A binder to this site on Drosophila melanogaster pheromone-binding protein-related protein 6 faces mixed chemistry: nonpolar side chains on helices, flanked by lysines and histidines, lie beside an acidic loop. The binder here is a nanobody, and both chains are numbered sequentially. All structures and binding effects below are computed predictions, and none is measured.

Target sequence: QEPRRDGEWPPPAILKLGKHFHDICAPKTGVTDEAIKEFSDGQIHEDEALKCYMNCLFHEFEVVDDNGDVHMEKVLNAIPGEKLRNIMMEASKGCIHPEGDTLCHKAWWFHQCWKKADPVHYFLV

Starting nanobody: QLQLVESGGGLVQAGGSMRLSCAASRNAVFYVQGWHRQAPGKQRELVAKIKLVRTDYADSVKGRFTISRDNTKNTVYLQMNSLKVEDTAVYYCAAQGYDEDEPYWGQGTQVTVSS

This is the structural model for those sequences.
């Protein structure tokens, strides 16, 4: 099913914050806009720069700390909007044991898990 | 314009506790919010800050002060325990957007710790 992209989803406040973190994370990792857009709006794919971009965003959004511990529920609970929180909580509830031998690989695992669970609402900033 | 109003300051004996509040005029969860303090004759210094969920503290207050946020009230708190005379200062709340050069500041509230 086609991903939802309208004036209400993805939430504009998250997109604004994501733009700021993109400007930090894209140069650090060398990810291309094409790789980001394809994963966000198209097909799941593997690209090493993209995986590290996802990890960089996780740290900037405070989903993962410097020890590698995941705080998704705590971050989602801090964001205003029960609908946004419920959609993301539901999509992520089966995505609790990420696979991968690096933080970049684990971040990608989580993103593909979330995209498979809710392809309509998944987005990558 | 984001407006910030501090409350809760006053006089307290050393070893005591006090809670400061900072009410924002609108939701500020996507700001880095925090508390700074300025003692007489000293420069303003960061005391505590809170991002989305992560907190950070000055070494001098770590373990004694706790910053927290209640998004339903647009309010950030500073719980100050085991107060010392050197904690005496004007305490200012601040909020700074991630892509903004300057924070918004409150007017400040005096905290005086007597021995």
């Amino acid at each position: 099913q086609e991903p939802r992209r309208d004036g209400e989803w993805p939430p504009p406040a998250i997109l604004k914050l994501g733009k700021h973190f993109h400007d930090i994370c894209a140069p650090k990792t060398g990810v291309t806009d094409e790789a980001i857009k394809e994963f966000s709006d198209g097909q799941i794919h593997e690209d090493e720069a993209l995986k590290c971009y996802m990890n960089c965003l996780f740290h900037e959004f405070e989903v993962v700390d410097d020890n590698g511990d995941v705080h998704m529920e705590k971050v989602l609970n801090a964001i205003p909007g029960e609908k946004l929180r419920n959609i993301m909580m539901e999509a992520s509830k089966g995505c609790i044991h990420p696979e991968g031998d690096t933080l970049c690989h684990k971040a990608w695992w989580f993103h593909q898990c979330w995209k498979k669970a809710d392809p309509v609402h998944y987005f990558l900033v | 314009q984001l407006q910030l109003v501090e409350s809760g300051g006053g006089l307290v004996q050393a070893g005591g506790s006090m809670r400061l509040s900072c009410a924002a005029s609108r939701n500020a969860v996507f700001y880095v919010q925090g508390w700074h303090r300025q003692a007489p004759g000293k420069q303003r210094e960061l005391v505590a800050k809170i991002k989305l969920v992560r907190t950070d503290y000055a070494d001098s207050v770590k373990g004694r002060f706790t910053i927290s946020r209640d998004n339903t009230k647009n309010t950030v708190y500073l719980q100050m325990n085991s107060l010392k005379v050197e904690d005496t200062a004007v305490y200012y709340c601040a909020a700074q957007g991630y892509d903004e050069d300057e924070p918004y500041w409150g007017q400040g509230t005096q905290v005086t710790v007597s021995s």

Initially, CDR1 rests on a nonpolar target patch that includes Ile14 and Pro80, CDR2 makes backbone hydrogen bonds to target Glu62, and CDR3 meets the helix carrying target His20. Each variant is built on the incumbent, the best design so far.

The first substitution is Lys51Arg in CDR2, where lysine lies against target Glu62. Introduced into the starting design, it produces essentially no change in predicted binding and is not kept. Arginine forms a salt bridge with Glu62, and others appear elsewhere, but the cost of taking charges out of water may cancel their benefit.

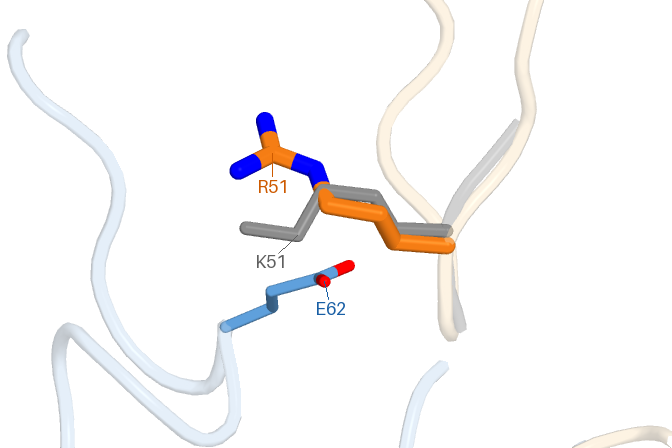
Lys51Arg beside target Glu62, with the old side chain gray, the new one orange and the target blue. Only one of the repeated predictions is pictured each time, with dashes for its possible hydrogen bonds; the text counts only contacts that most of the models share.

Next, Lys51Arg is paired with Val29Phe in CDR1, where valine touches only target Pro80. Put simply, the pair is predicted to make the binder stick more tightly, and this variant becomes the incumbent. Phe29 spreads across target Ala78, Ile79 and Pro80, while Arg51 pairs with target Glu60 and Glu62. Since arginine alone is neutral, the ring's broader nonpolar contact probably supplies the gain.

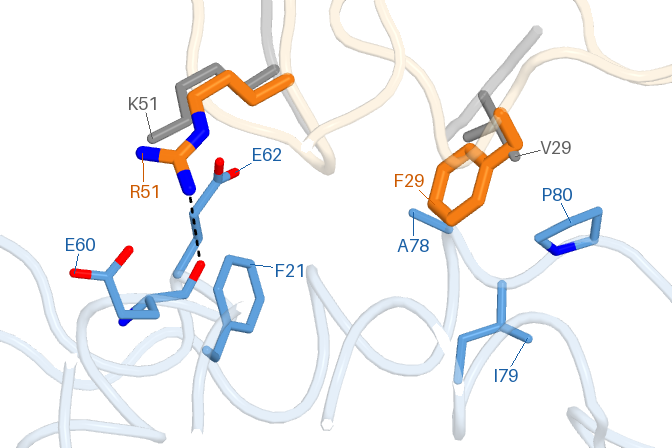
Val29Phe and Lys51Arg with target Glu60, Glu62, Ala78, Ile79 and Pro80.

In CDR3, Gly97Asp replaces a residue with no steady contact, and Tyr98His replaces a ring lying on target Leu17, His20 and Phe21. Computed affinity turns out slightly lower. Asp97 forms a salt bridge with target Lys16, but His98 lets go of Phe21, so the two effects may partly offset each other.

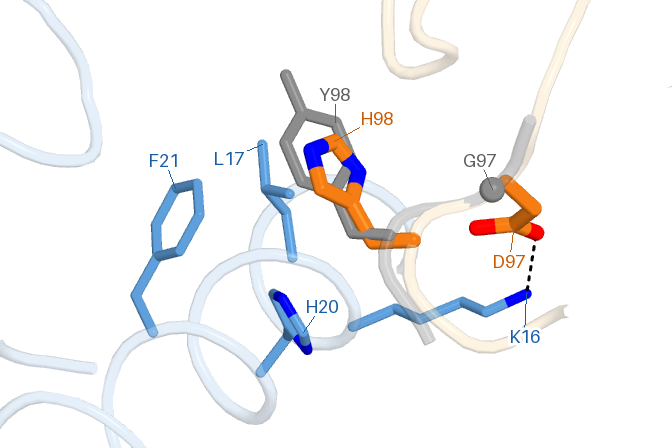
Gly97Asp and Tyr98His with target Lys16, Leu17, His20 and Phe21.

Consider Tyr98His alone, at that same helical patch. It hurts predicted binding. Histidine here reaches target Leu17, His20 and Phe21, but its smaller, more polar ring probably covers them less well. The milder loss in the previous variant hints that Asp97 compensates there.

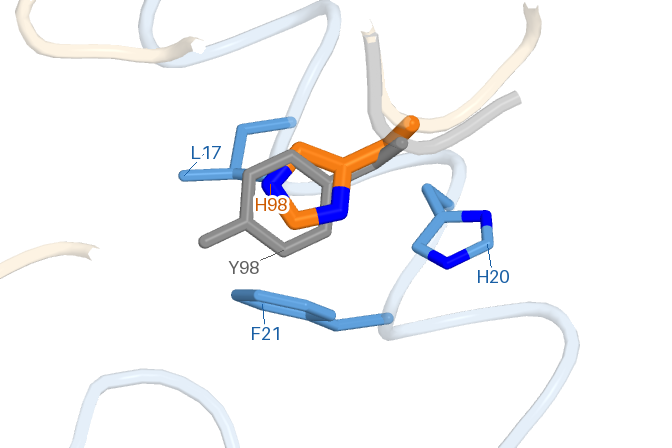
Tyr98His against target Leu17, His20 and Phe21.

Tyr98His then comes with Val32Ile, at a CDR1 position without a regular target partner. Engineered into the incumbent, they loosen modelled binding. His98 retains the tyrosine's partners and Ile32 finds none, while binder Phe29 loses target Ile79 and binder Phe30 loses target Leu17. The histidine could account for the decline by itself.

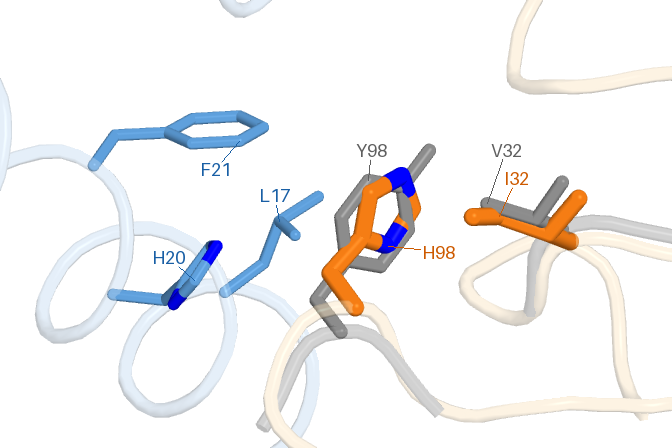
Val32Ile and Tyr98His with target Leu17, His20 and Phe21.

Gln33Met, Asp56Asn and Gln96Lys alter one residue in each CDR, none in lasting contact with the target. Together they produce a loss in predicted binding. The new side chains also stay clear, yet binder Phe29 shifts from target Ile79 and Pro80 toward Ala13, Ile14 and Leu17. An indirect change in loop shape is plausible, though no single substitution can be blamed.

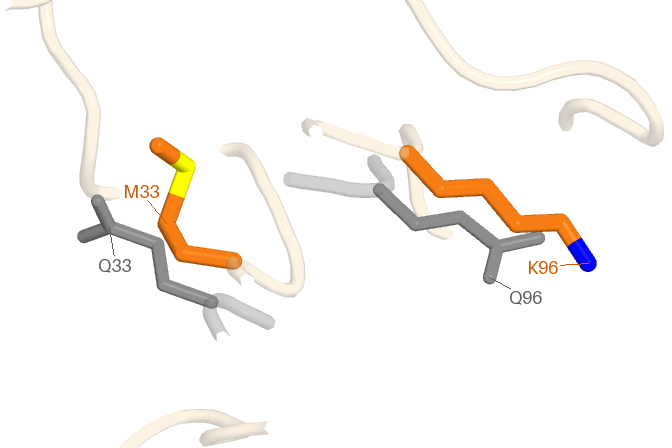
Gln33Met and Gln96Lys, with no target residue near enough to draw.

Gln96Arg, Gly97Asp and Asp101Thr change CDR3 residues that likewise lack steady contacts. The resulting binder is expected to hold on more tightly, and all three are carried forward. Asp97 makes a salt bridge with target Lys16, and binder Asp99 settles against target His20, while Arg96 and Thr101 remain off the interface. Either charge pairing or loop shape could be responsible.

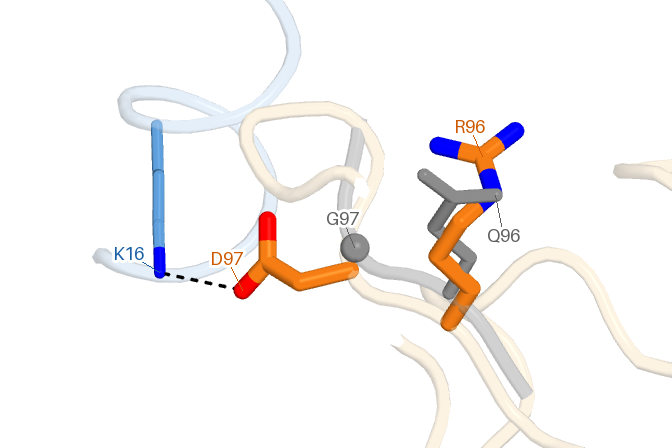
Gly97Asp and Gln96Arg with target Lys16.

Phe29Val removes the ring from target Ala78, Ile79 and Pro80, while Arg54Gly strips a CDR2 residue that leans on target Glu62 and bonds to it through the backbone. Predicted affinity comes out far lower. No reliable bound arrangement emerges, so contacts cannot explain the loss, though reduced nonpolar cover and a floppier CDR2 are candidates.

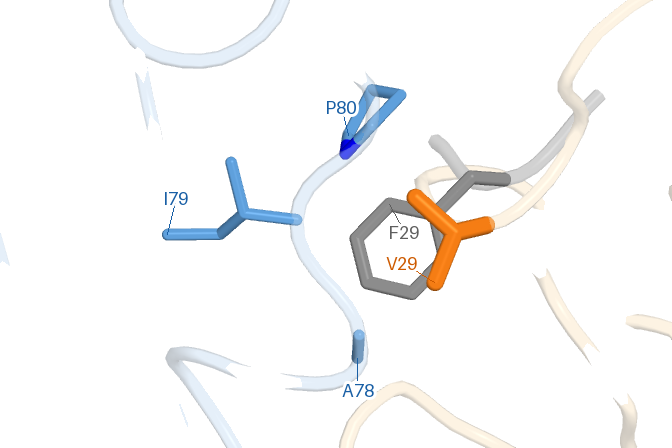
Phe29Val with target Ala78, Ile79 and Pro80.

Take Phe29Ile, which replaces the same ring with no other change. It greatly harms modelled binding. Isoleucine keeps target Ala78 and Pro80 but misses Ile79, and binder Leu52 loses its packing against target Leu17 and Glu62. Hydrophobicity alone seems insufficient here without the reach of a flat ring.

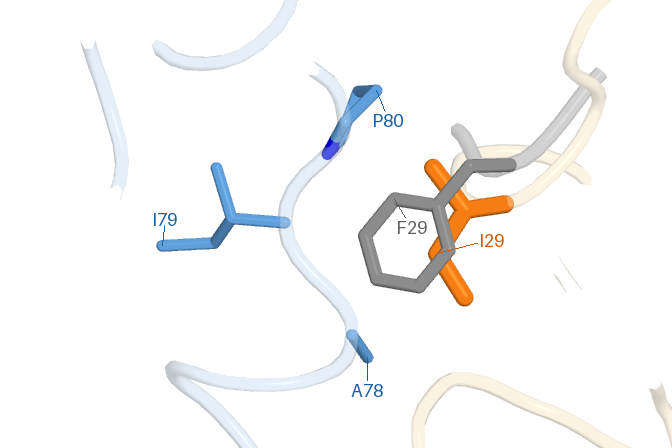
Phe29Ile beside target Ala78, Ile79 and Pro80.

Tyr98Asn exchanges the ring on target Leu17, His20 and Phe21 for a small amide. Built into the incumbent, it sharply loosens predicted binding. Asn98 makes a backbone hydrogen bond to His20 but falls short of Phe21, and binder Leu52 loses its backbone bond to target Glu62. As with histidine, poorer nonpolar coverage is the likely cost.

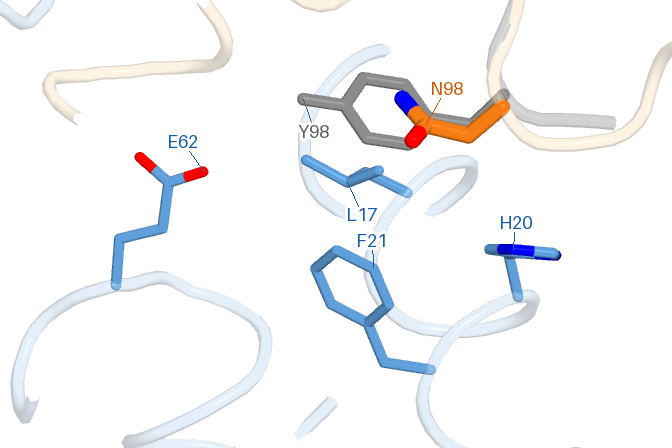
Tyr98Asn with target Leu17, His20, Phe21 and Glu62.

Asn27Ile, Arg51Ser and Leu52Tyr arrive together. Binder Asn27 grazes target Pro80, Arg51 pairs with target Glu62, and Leu52 nestles among target Leu17, Phe61 and Glu62. The set produces a large loss in computed binding, and the model cannot place the binder with confidence. Tyrosine may crowd the leucine's niche, but its effect is not isolated.

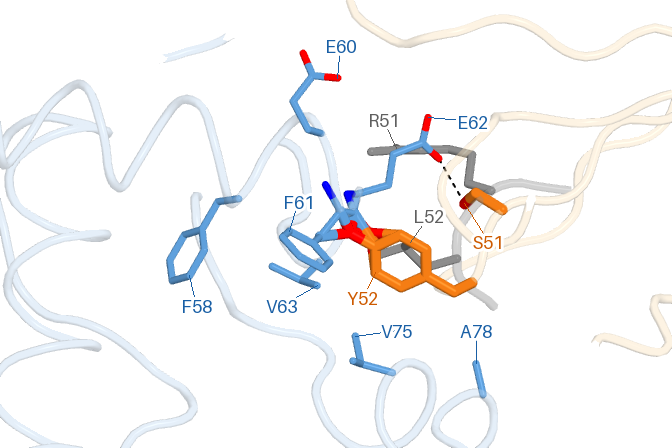
Leu52Tyr and Arg51Ser near target Glu60, Phe61 and Glu62, with the old binder laid onto the new pose.

Another variant combines Val53Thr, Tyr98Trp and Asp99Tyr. Binder Val53 sits against target Lys74 and Val75, Tyr98 covers its helical patch, and Asp99 hydrogen-bonds to target His20. In short, this binder is predicted to stick far less tightly. Thr53 and Trp98 keep the old partners and Tyr99 meets target Lys16 and His20, but binder Leu52 loses its backbone bond to target Glu62. That suggests a disturbed CDR2, although the contacts hardly explain so large a drop.

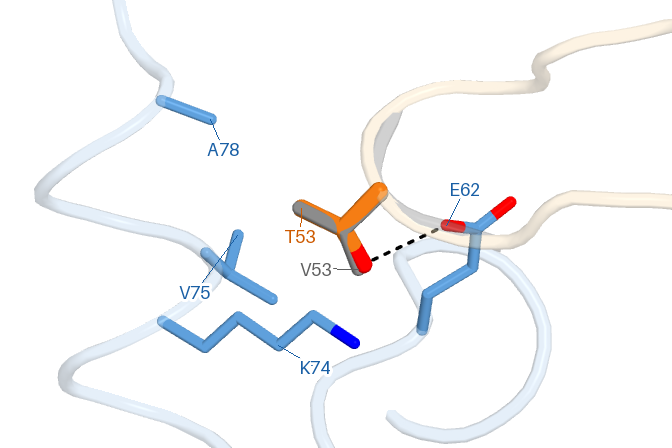
Val53Thr with target Glu62, Lys74, Val75 and Ala78.

Asp97Asn neutralizes the binder's partner for target Lys16. Modelled affinity turns out about the same, and the incumbent keeps aspartate. Asn97 only brushes Lys16, so the salt bridge appears dispensable and is unlikely to explain the earlier CDR3 gain alone.

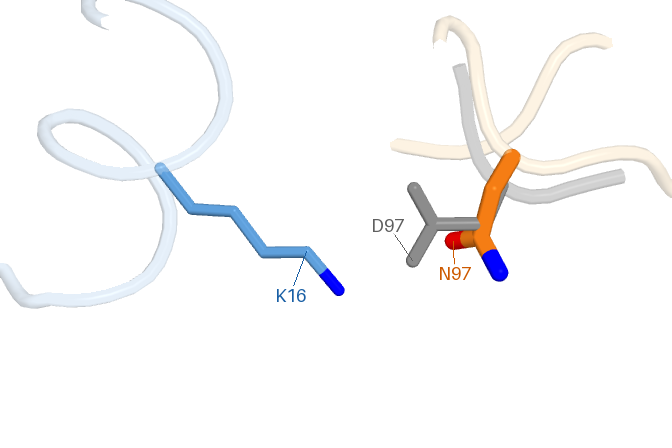
Asp97Asn beside target Lys16.

Now consider Val32Ile and Gln33Met, both off the interface, together with Arg51Gly, which removes the side chain paired with target Glu62. They badly hurt predicted binding. With no trustworthy complex to inspect, the cause is open, but they may disturb the packing that supports the binder's loops.

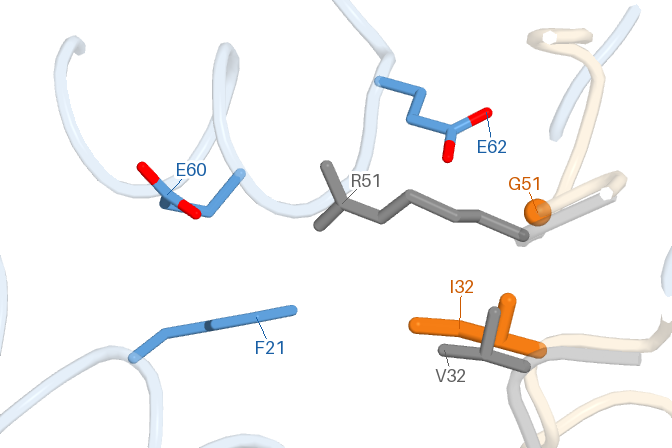
Arg51Gly and Val32Ile with target Phe21, Glu60 and Glu62.

Val53His changes the residue that touches target Lys74 and Val75 while its backbone bonds to target Glu62. Placed in the incumbent, it greatly loosens computed binding, and the binder's position becomes uncertain. A larger, polar ring probably fits poorly where CDR2 approaches the target so closely.

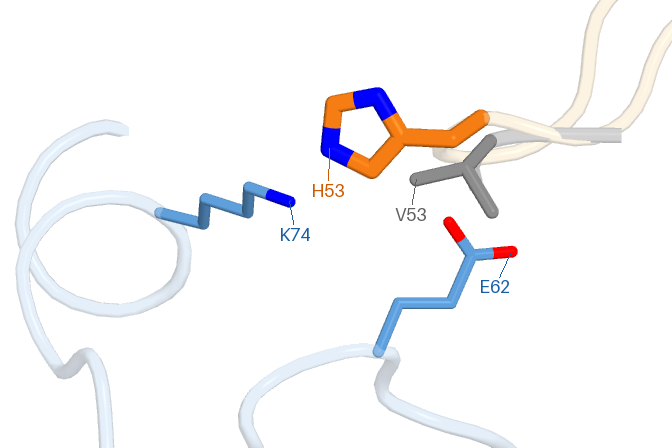
Val53His near target Glu62 and Lys74, with the old binder overlaid on the new pose.

Arg51Lys restores the starting residue where arginine forms a salt bridge with target Glu62. It produces a slight gain in predicted binding and is kept. Lysine simply rests against Glu62. The contacts do not explain the gain, but again suggest that this salt bridge adds little.

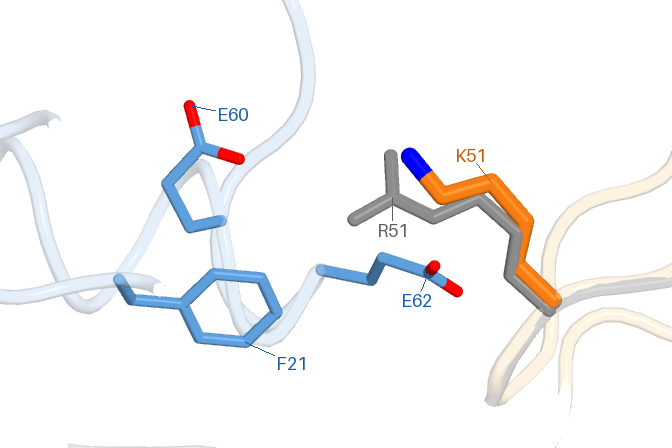
Arg51Lys with target Phe21, Glu60 and Glu62.

Leu52Phe, Val53Arg and Asp97Trp enlarge binder residues that respectively meet target Leu17 and Phe61, Lys74 and Val75, and Lys16. This binder is expected to stick much less tightly. It adopts a different pose: Phe52 reaches target Phe21 but loses the backbone bond to Glu62, Arg53 leaves Lys74 and Val75 and bonds to the backbone of target His59, and Trp97 lands on target Ala13, Ile14 and Pro80. The combined bulk may prevent the original fit.

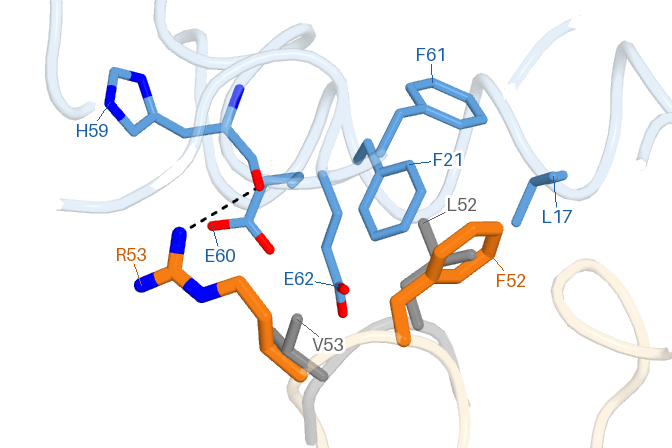
Leu52Phe and Val53Arg near target Leu17, Phe21, His59, Phe61 and Glu62, with the old binder laid onto the new pose.

The best design overall carries Val29Phe, Gln96Arg, Gly97Asp and Asp101Thr, with lysine back at position 51. It is predicted to bind far better than the starting nanobody, and its interface is modelled with confidence.

Final nanobody: QLQLVESGGGLVQAGGSMRLSCAASRNAFFYVQGWHRQAPGKQRELVAKIKLVRTDYADSVKGRFTISRDNTKNTVYLQMNSLKVEDTAVYYCAARDYDETEPYWGQGTQVTVSS

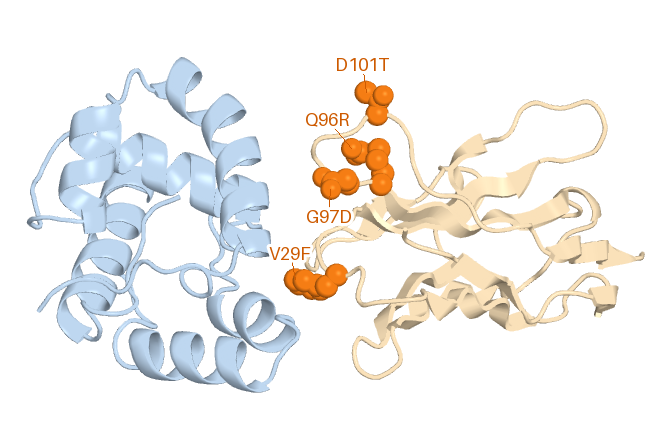
The final complex, with the target pale blue, the binder pale orange and side chains that differ from the start as orange spheres.

For this target, the predictions favor aromatic cover on two patches: binder Phe29 across target Ala78, Ile79 and Pro80, and binder Tyr98 across target Leu17, His20 and Phe21. Binder Phe30 adds nonpolar contact, though it is never varied. In CDR2 they favor the aliphatic Leu52 and Val53, with backbone hydrogen bonds from positions 52 to 54 to target Glu62.

Individual salt bridges seem to matter less: lysine serves at least as well as arginine at binder position 51, and either aspartate or asparagine suits 97 alongside Arg96 and Thr101. The predictions disfavor smaller aliphatic residues at 29, smaller polar ones at 98 and histidine at 53. Less certainly, because these appear only in combinations, they also argue against aromatics at 52 and glycine at 51 or 54.